Researcher: A lone tryptophan sits among prolines, arginines and leucines at this site on FtsE, a bacterial ATP-binding protein involved in cell division. We start from a helical minibinder of 75 residues.

Target: MIRFHNVTKHYGRTGMALEKVDLAFQQGEFAFITGRSGAGKTTLLKLLYAAEHPTHGDVLLEGRSVARLHPSSVPWLRRNMGIVVQDFRLLPRRSIFENVALPLEVCGVKRGELRPRVRQALARVGLEGMGKRRPGELSGGEQQRVAIARAIVNRPSILLADEPTGNLDHYLSSDIMDLLVGICRDQGATVLVATHDQDQVKRHDFREVHLRGGRIEFDRRSQHGPSGNVTALKQPGDEATHSSPPGTEAGDERDEPQGQRESPSEAQA

Starting binder: MKIFLQGHQLALQTQEMFLGPAGVKYYKKPLEKLFKKFLKKAKKTKSEEEDDELEKKYWKEYLKLMRKIPSLPPR

Folding the sequences together gives this model.
């Protein structure tokens, strides 16, 4: 799905942001990109979502070089990605509905298809019925859920989250991370989360690619399989949100996401 | 003018989201022309309501330009 071939990225006076990075991510994979501030996490994601050119090497998306795309084709690449950032970047003078509809409108989706698709995306993030409100009426956690709804409304094959919980408290951070995990499982999207929050990483048994000084320090695969099909040694982090009380043990065998969003009859009710 | 300028800053952010830095550079002329046209009108607004209405009109035209830019993979 995504491949970094011997990637080096140097920013003039800032220096070496990435050095000889070799990585590959499979379709439908959830992976953490970890490291201290300045370790190269954001640079790695920007080679994808900003289509920045590596100094050396190549970046491939579905076998196609991102670094060699003509500038006229970069908008196509960007519209096939969902992007979530720390500061939400919501339009404060637009309703929640209008914020979430934006990727559909830019892609020319017909007016009759906007409402049902936006409603579905809002329901997926737990904001059903809030379309008429504005960002200023929402908490930080709710605003990030709107940003996630906007990122997924087009059902992208790739979701890139750059410090998606960086402006949130610990409990809201857990809620948002659980939502991103659920989107990966429900929609089969490849999800990459850049974070320095080790507590969130420890809550989940997903691949962790750790950067230090612009190099991969380690690349730890899930102990129990891809996509977090953990059956016995699951991390206890599921209880950090309001949706689950403390003390739930590993052993939950359900692969279904929270909220049963894939059931058409339940979504319509 | 404040609402219009805020809308423009968010249009720049959205533009980068959908076009990327290289795409912004490639497609920038029509978008800059649109901004300059509306900036002249924004300098004449006398109330928050006029500013808000102008920003809505600007955004509508901005979306029309963005729809003209390819949204499907090249063959």

Modeller: That is the target's Trp76, in a helical stretch that includes Pro75 and Arg79. The site also takes in a loop bearing Leu91, Arg93 and Arg94, and a greasy patch around Leu102 and Val106. Every structure and outcome we discuss is computed, with nothing measured.

Researcher: What does Pro73→Asp do in the binder's tail?

Modeller: Predicted affinity is about the same. Aspartate lies against the target's Trp76 just as proline does, so the contact seems not to need a ring. The starting design remains the baseline.

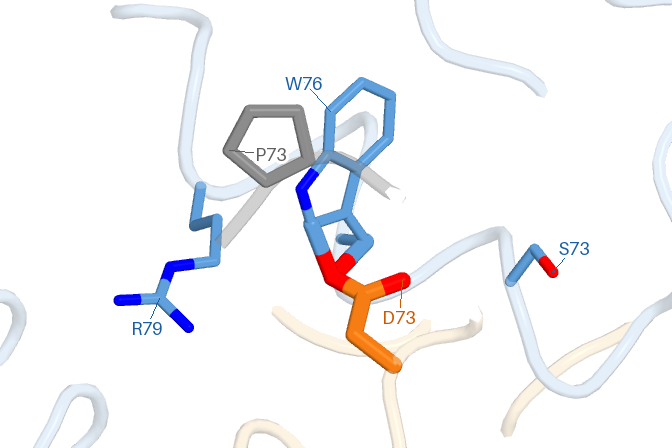
Pro73→Asp near the target's Ser73, Trp76 and Arg79, with the old side chain gray, the new one orange and target residues blue. Here and below, any dashes link polar atoms that lie close in one sampled model; only those that persist from model to model count as bonds in the text.

Researcher: And Ser71→Pro, at the end of the binder's third helix?

Modeller: The variant ties with the baseline in silico and is not kept. Serine rests against the target's Arg79, while proline only grazes it and Trp76. Elsewhere, binder Met17 gains the target's Arg150 and binder Trp59 loses its Leu102, changes that may cancel.

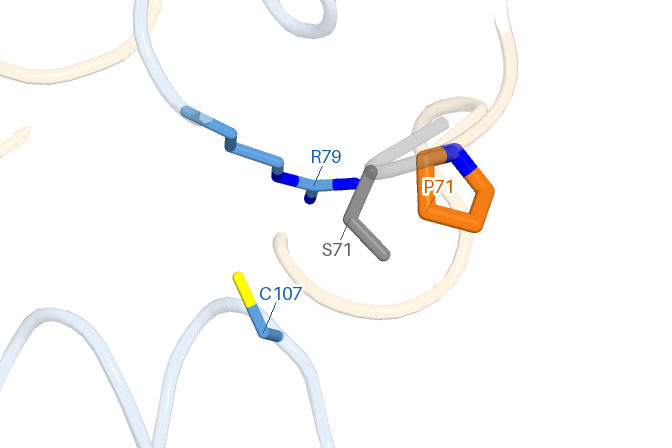
Ser71→Pro beside the target's Arg79 and Cys107.

Researcher: What about Thr14→Phe in the first helix, with Leu72→Trp in the tail?

Modeller: The pair is inferior by the score. Phe14 adds the target's Val106 to threonine's contact with Leu102, but binder Phe18 loses Leu102, perhaps crowded out. Trp72, like leucine, hardly reaches the target's Trp76. Neither mutation can be blamed alone.

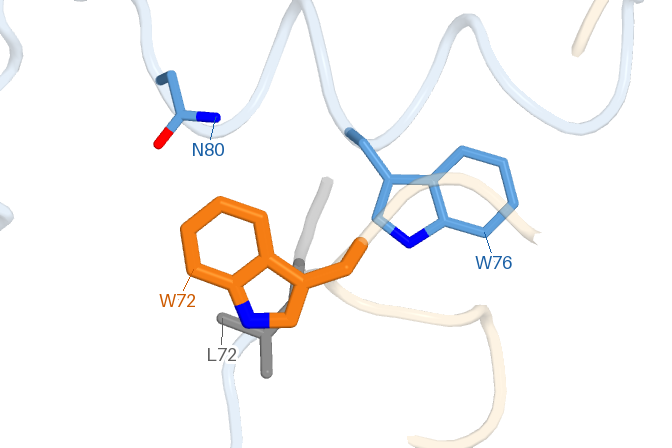
Leu72→Trp near the target's Trp76 and Asn80.

Researcher: How do Phe18→His and Ile69→Thr fare together?

Modeller: They underperform in silico, and the binder's placement becomes uncertain. In the baseline, Phe18 covers the target's Leu102, Pro103 and Val106, while Ile69 meets its Pro75 and makes a backbone hydrogen bond to Arg79. Both replacements are more polar, which plausibly suits those greasy surfaces poorly.

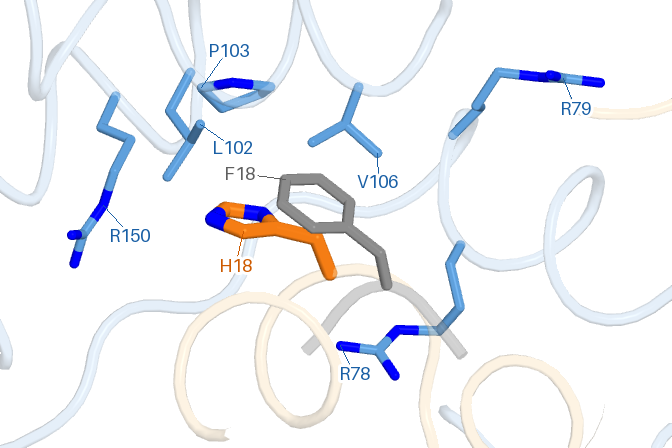
Phe18→His with the target's Leu102, Pro103 and Val106 among the residues drawn.

Researcher: Take Glu16→Leu in the first helix with Gly23→Ala in the second.

Modeller: The modelled interaction gets weaker, with no dependable arrangement to inspect. Originally Glu16 makes a backbone hydrogen bond to the target's Arg78, and Gly23 only skims its Pro71 and Val74. Leucine could make the same backbone bond, so the contacts leave this unexplained.

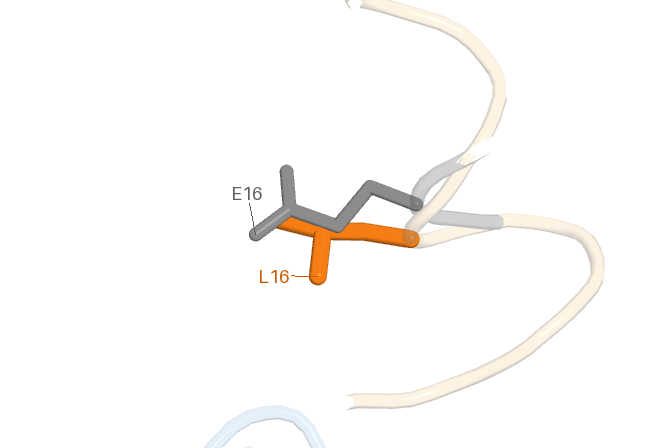
Glu16→Leu, with no target residue close enough to be drawn.

Researcher: And Tyr26→Leu with Leu63→Arg, in the second and third helices?

Modeller: Predicted affinity is far lower, and the complex cannot be modelled reliably. Tyr26 normally spans the target's His70, Pro71 and Ser72, and Leu63 sits at the fringe of its Leu102, Glu105 and Val106. Losing the broad ring could hurt, as could a charge beside the greasy patch.

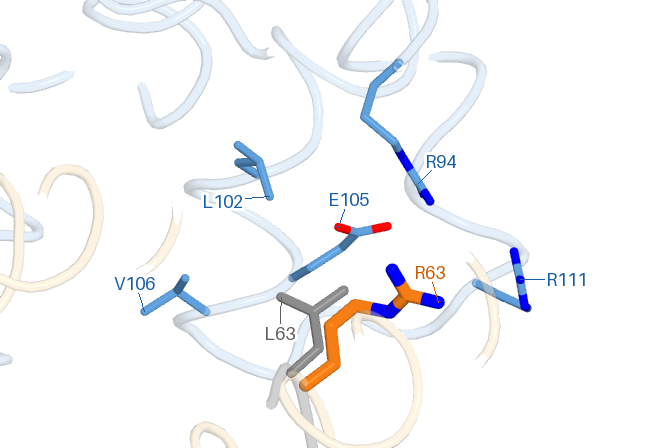
Leu63→Arg near the target's Leu102, Glu105 and Val106.

Researcher: What happens with Ile3→Tyr and Gln6→Glu, early in the first helix?

Modeller: This variant is superior by the score and becomes the baseline. Tyrosine keeps isoleucine's contact with the target's Arg93. Glutamine scarcely reaches that arginine, but glutamate lies against it and forms a salt bridge. Binder Trp59 loses the target's Leu102. The charge pairing is a plausible cause of the gain, though the mutations are not separated.

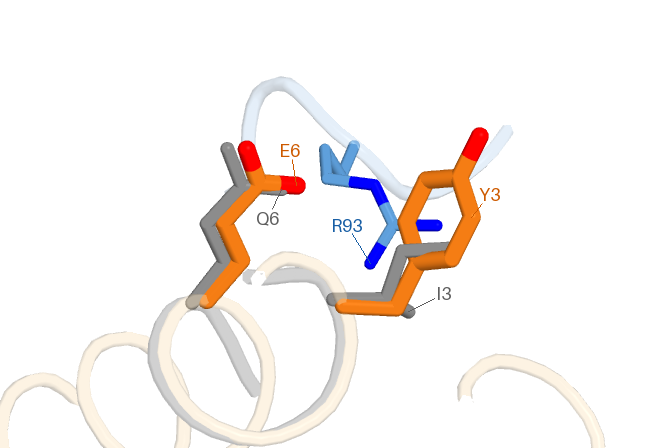
Ile3→Tyr and Gln6→Glu beside the target's Arg93.

Researcher: What of Pro70→Met, late in the third helix?

Modeller: The modelled interaction gets much stronger, and the mutation is carried forward. In the baseline, proline just brushes the target's Pro75. Methionine settles against Pro75, Arg79 and Val106, with a backbone hydrogen bond to Arg79. Its long, flexible, nonpolar chain probably fills space that proline cannot reach. The binder's Arg75 also gains hydrogen bonds to the target's His70 and Ser73.

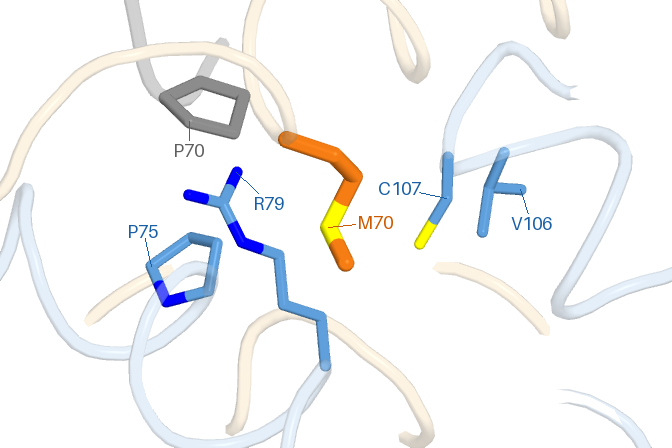
Pro70→Met among the target's Pro75, Arg79, Val106 and Cys107.

Researcher: Does Leu10→Ile in the first helix matter?

Modeller: The score is essentially level, so leucine stays. Both isomers touch the target's Leu91 and Arg94, suggesting that branching matters little here. Among other adjustments, binder Trp59 trades the target's Arg94 for Leu102.

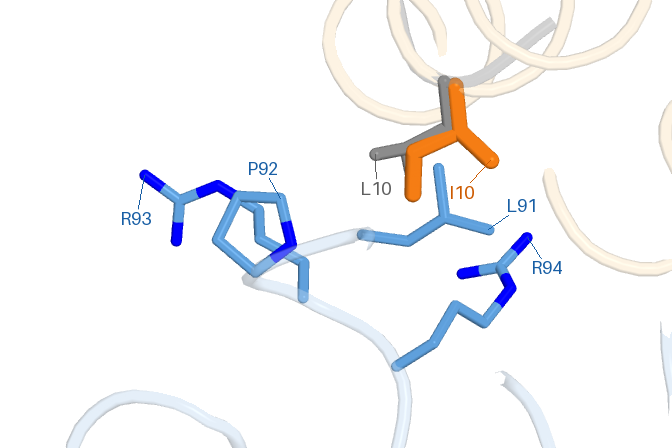
Leu10→Ile beside the target's Leu91, Pro92, Arg93 and Arg94.

Researcher: And Gly23→Val by itself?

Modeller: It underperforms the baseline in silico. Valine contacts the target's Pro71, Val74 and Pro75, where glycine only grazes Pro71. However, binder Gln13 and Tyr27 lose hydrogen bonds to the target backbone at Arg89 and Ser72, and binder Pro21 leaves the target's Ala51. The added nonpolar contact apparently fails to repay those losses.

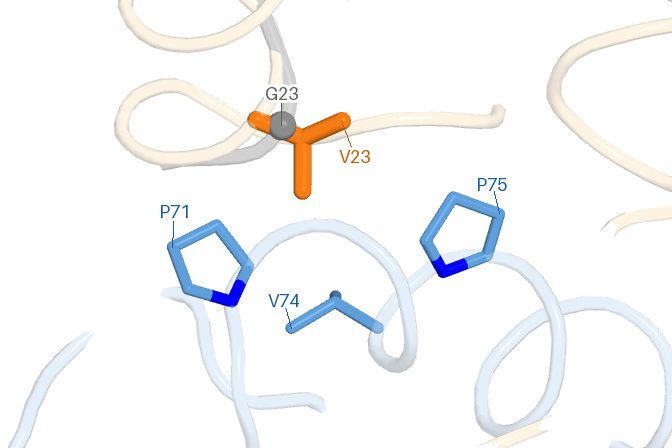
Gly23→Val facing the target's Pro71, Val74 and Pro75.

Researcher: What does Leu10→Glu give?

Modeller: Predicted affinity is higher, making this the new baseline. Leucine offers only nonpolar contact with the target's Leu91 and Arg94. Glutamate lies along Leu91, Pro92 and Arg93, hydrogen-bonds to the Arg93 backbone and forms a salt bridge with Arg94. That fit to a positive loop seems to outweigh binder Ile69 losing the target's Pro75 and Met70 losing its Arg79.

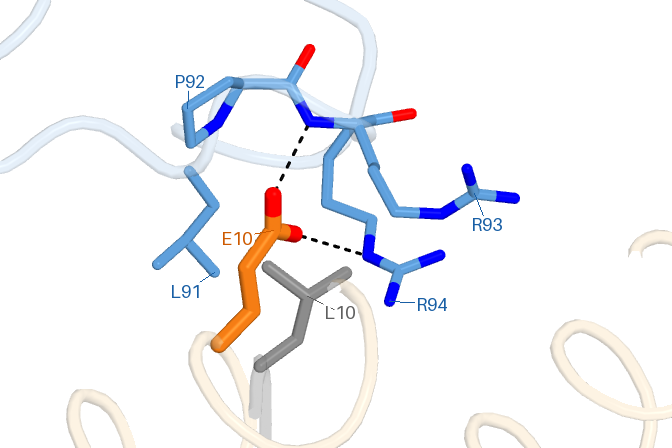
Leu10→Glu against the target's Leu91, Pro92, Arg93 and Arg94.

Researcher: How about Gly20→Asp, in the turn between the first two helices?

Modeller: That variant is inferior by the score. Glycine sits just within reach of the target's Arg78, but aspartate meets its Val74 and forms no salt bridge. Binder Tyr26 and Tyr27 both lose the target's Ser72, and binder Arg75 no longer rests on its His70. A charge beside valine may be unwelcome, or the turn may need glycine's flexibility.

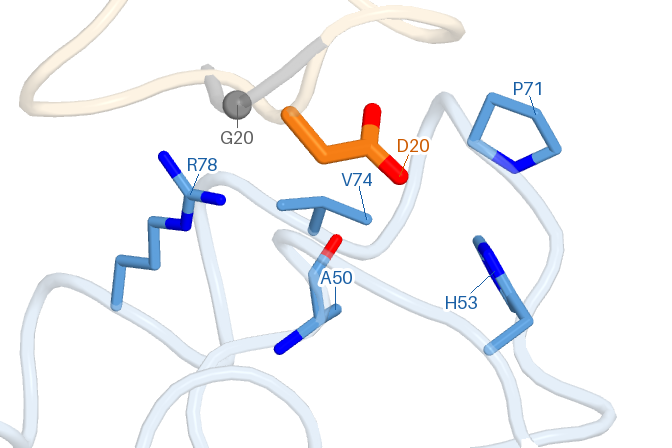
Gly20→Asp near the target's Pro71, Val74 and Arg78.

Researcher: And reversing a charge with Glu10→Lys?

Modeller: The modelled interaction gets weaker. Lysine touches the target's Leu91 and Arg94, but loses glutamate's hydrogen bond and salt bridge and puts positive charge beside Arg94. The binder shifts, and its Tyr3, Asp52 and Glu55 lose contacts with the target's Arg93. Taken with leucine and isoleucine, this suggests the position tolerates nonpolar chains but prefers an acid.

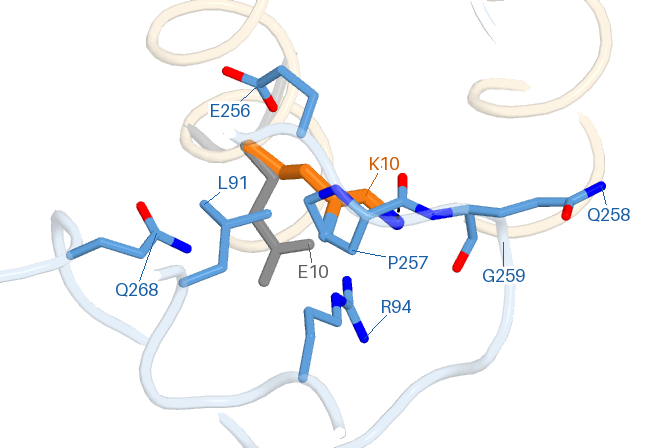
Glu10→Lys near the target's Leu91 and Arg94.

Researcher: What about Trp59→Phe in the third helix?

Modeller: Predicted affinity hardly moves, and tryptophan is retained. The smaller ring keeps the target's Arg94 and gives up its Leu91, so that second contact appears dispensable.

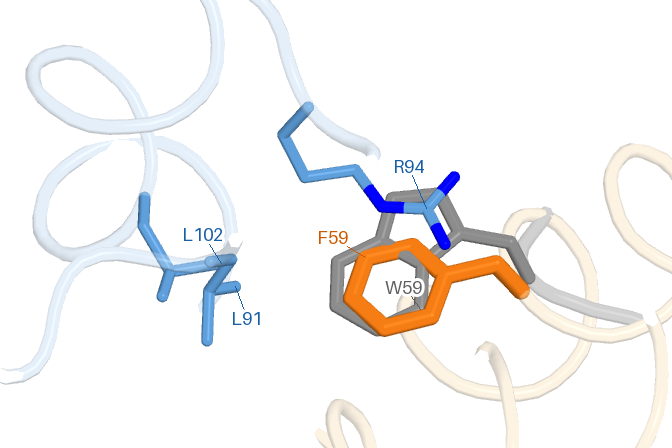
Trp59→Phe with the target's Leu91, Arg94 and Leu102.

Researcher: How does Gly23→Thr compare with the baseline?

Modeller: The two are about even in silico, so glycine stays. Threonine goes beyond glycine's glancing contact, touching the target's Pro71 and Pro75 and hydrogen-bonding to the Pro71 backbone. Binder Glu16 also gains a salt bridge with the target's Arg89. Threonine is about the size of valine, so bulk alone cannot explain valine's result; the hydroxyl may offset the cost of a side chain here.

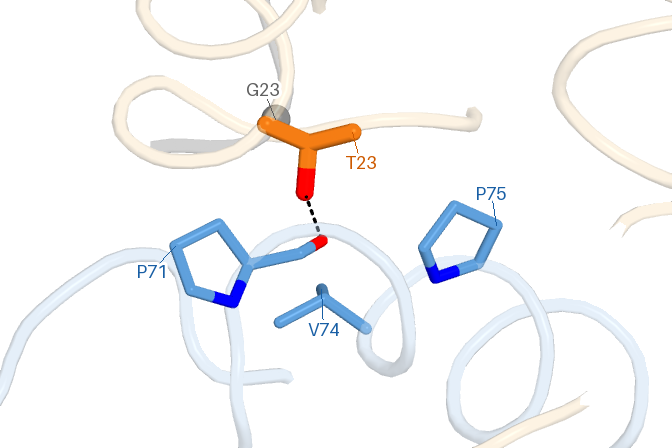
Gly23→Thr facing the target's Pro71, Val74 and Pro75.

Researcher: And Glu10→Lys combined with Phe18→Tyr?

Modeller: Predicted affinity is lower. Lysine again replaces the salt bridge to the target's Arg94 with a like charge, and the binder shifts. Tyr18 keeps only the target's Val106, losing Leu102 and Pro103. Its hydroxyl may suit that patch poorly, but lysine is unfavorable alone, so tyrosine's share is unclear.

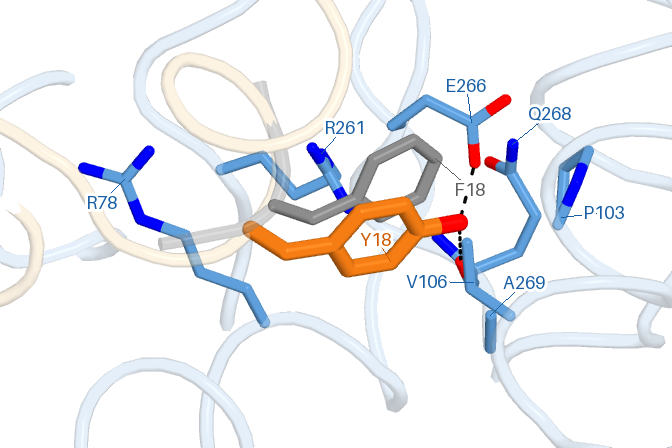
Phe18→Tyr near the target's Arg78, Pro103 and Val106.

Researcher: Which design is best overall?

Modeller: The one carrying Ile3→Tyr, Gln6→Glu, Leu10→Glu and Pro70→Met. It far outperforms the start in silico, and its interface is predicted with confidence.

Final binder: MKYFLEGHQEALQTQEMFLGPAGVKYYKKPLEKLFKKFLKKAKKTKSEEEDDELEKKYWKEYLKLMRKIMSLPPR

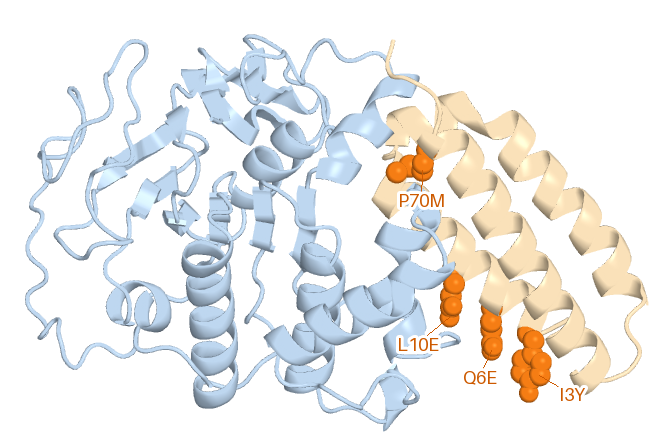
The whole final complex, with the target pale blue, the binder pale orange and side chains that differ from the start as orange spheres.

Researcher: So what does this target want from a binder?

Modeller: The predictions favor acids facing the target's Arg93 and Arg94, most clearly at binder position 10, supported by Glu6, Asp52 and Glu55. They also favor a long nonpolar side chain at binder position 70, bridging the target's Pro75 and Val106. Binder Phe18 covers the target's Leu102 patch, and binder Tyr26 its His70 to Ser72 stretch. Both rings look worth keeping, although they change only in paired mutations. Binder position 59 accepts tryptophan or phenylalanine, and position 23 glycine or threonine. The predictions argue against lysine at binder position 10, aspartate at 20 and valine at 23, and against adding contacts at the expense of existing hydrogen bonds.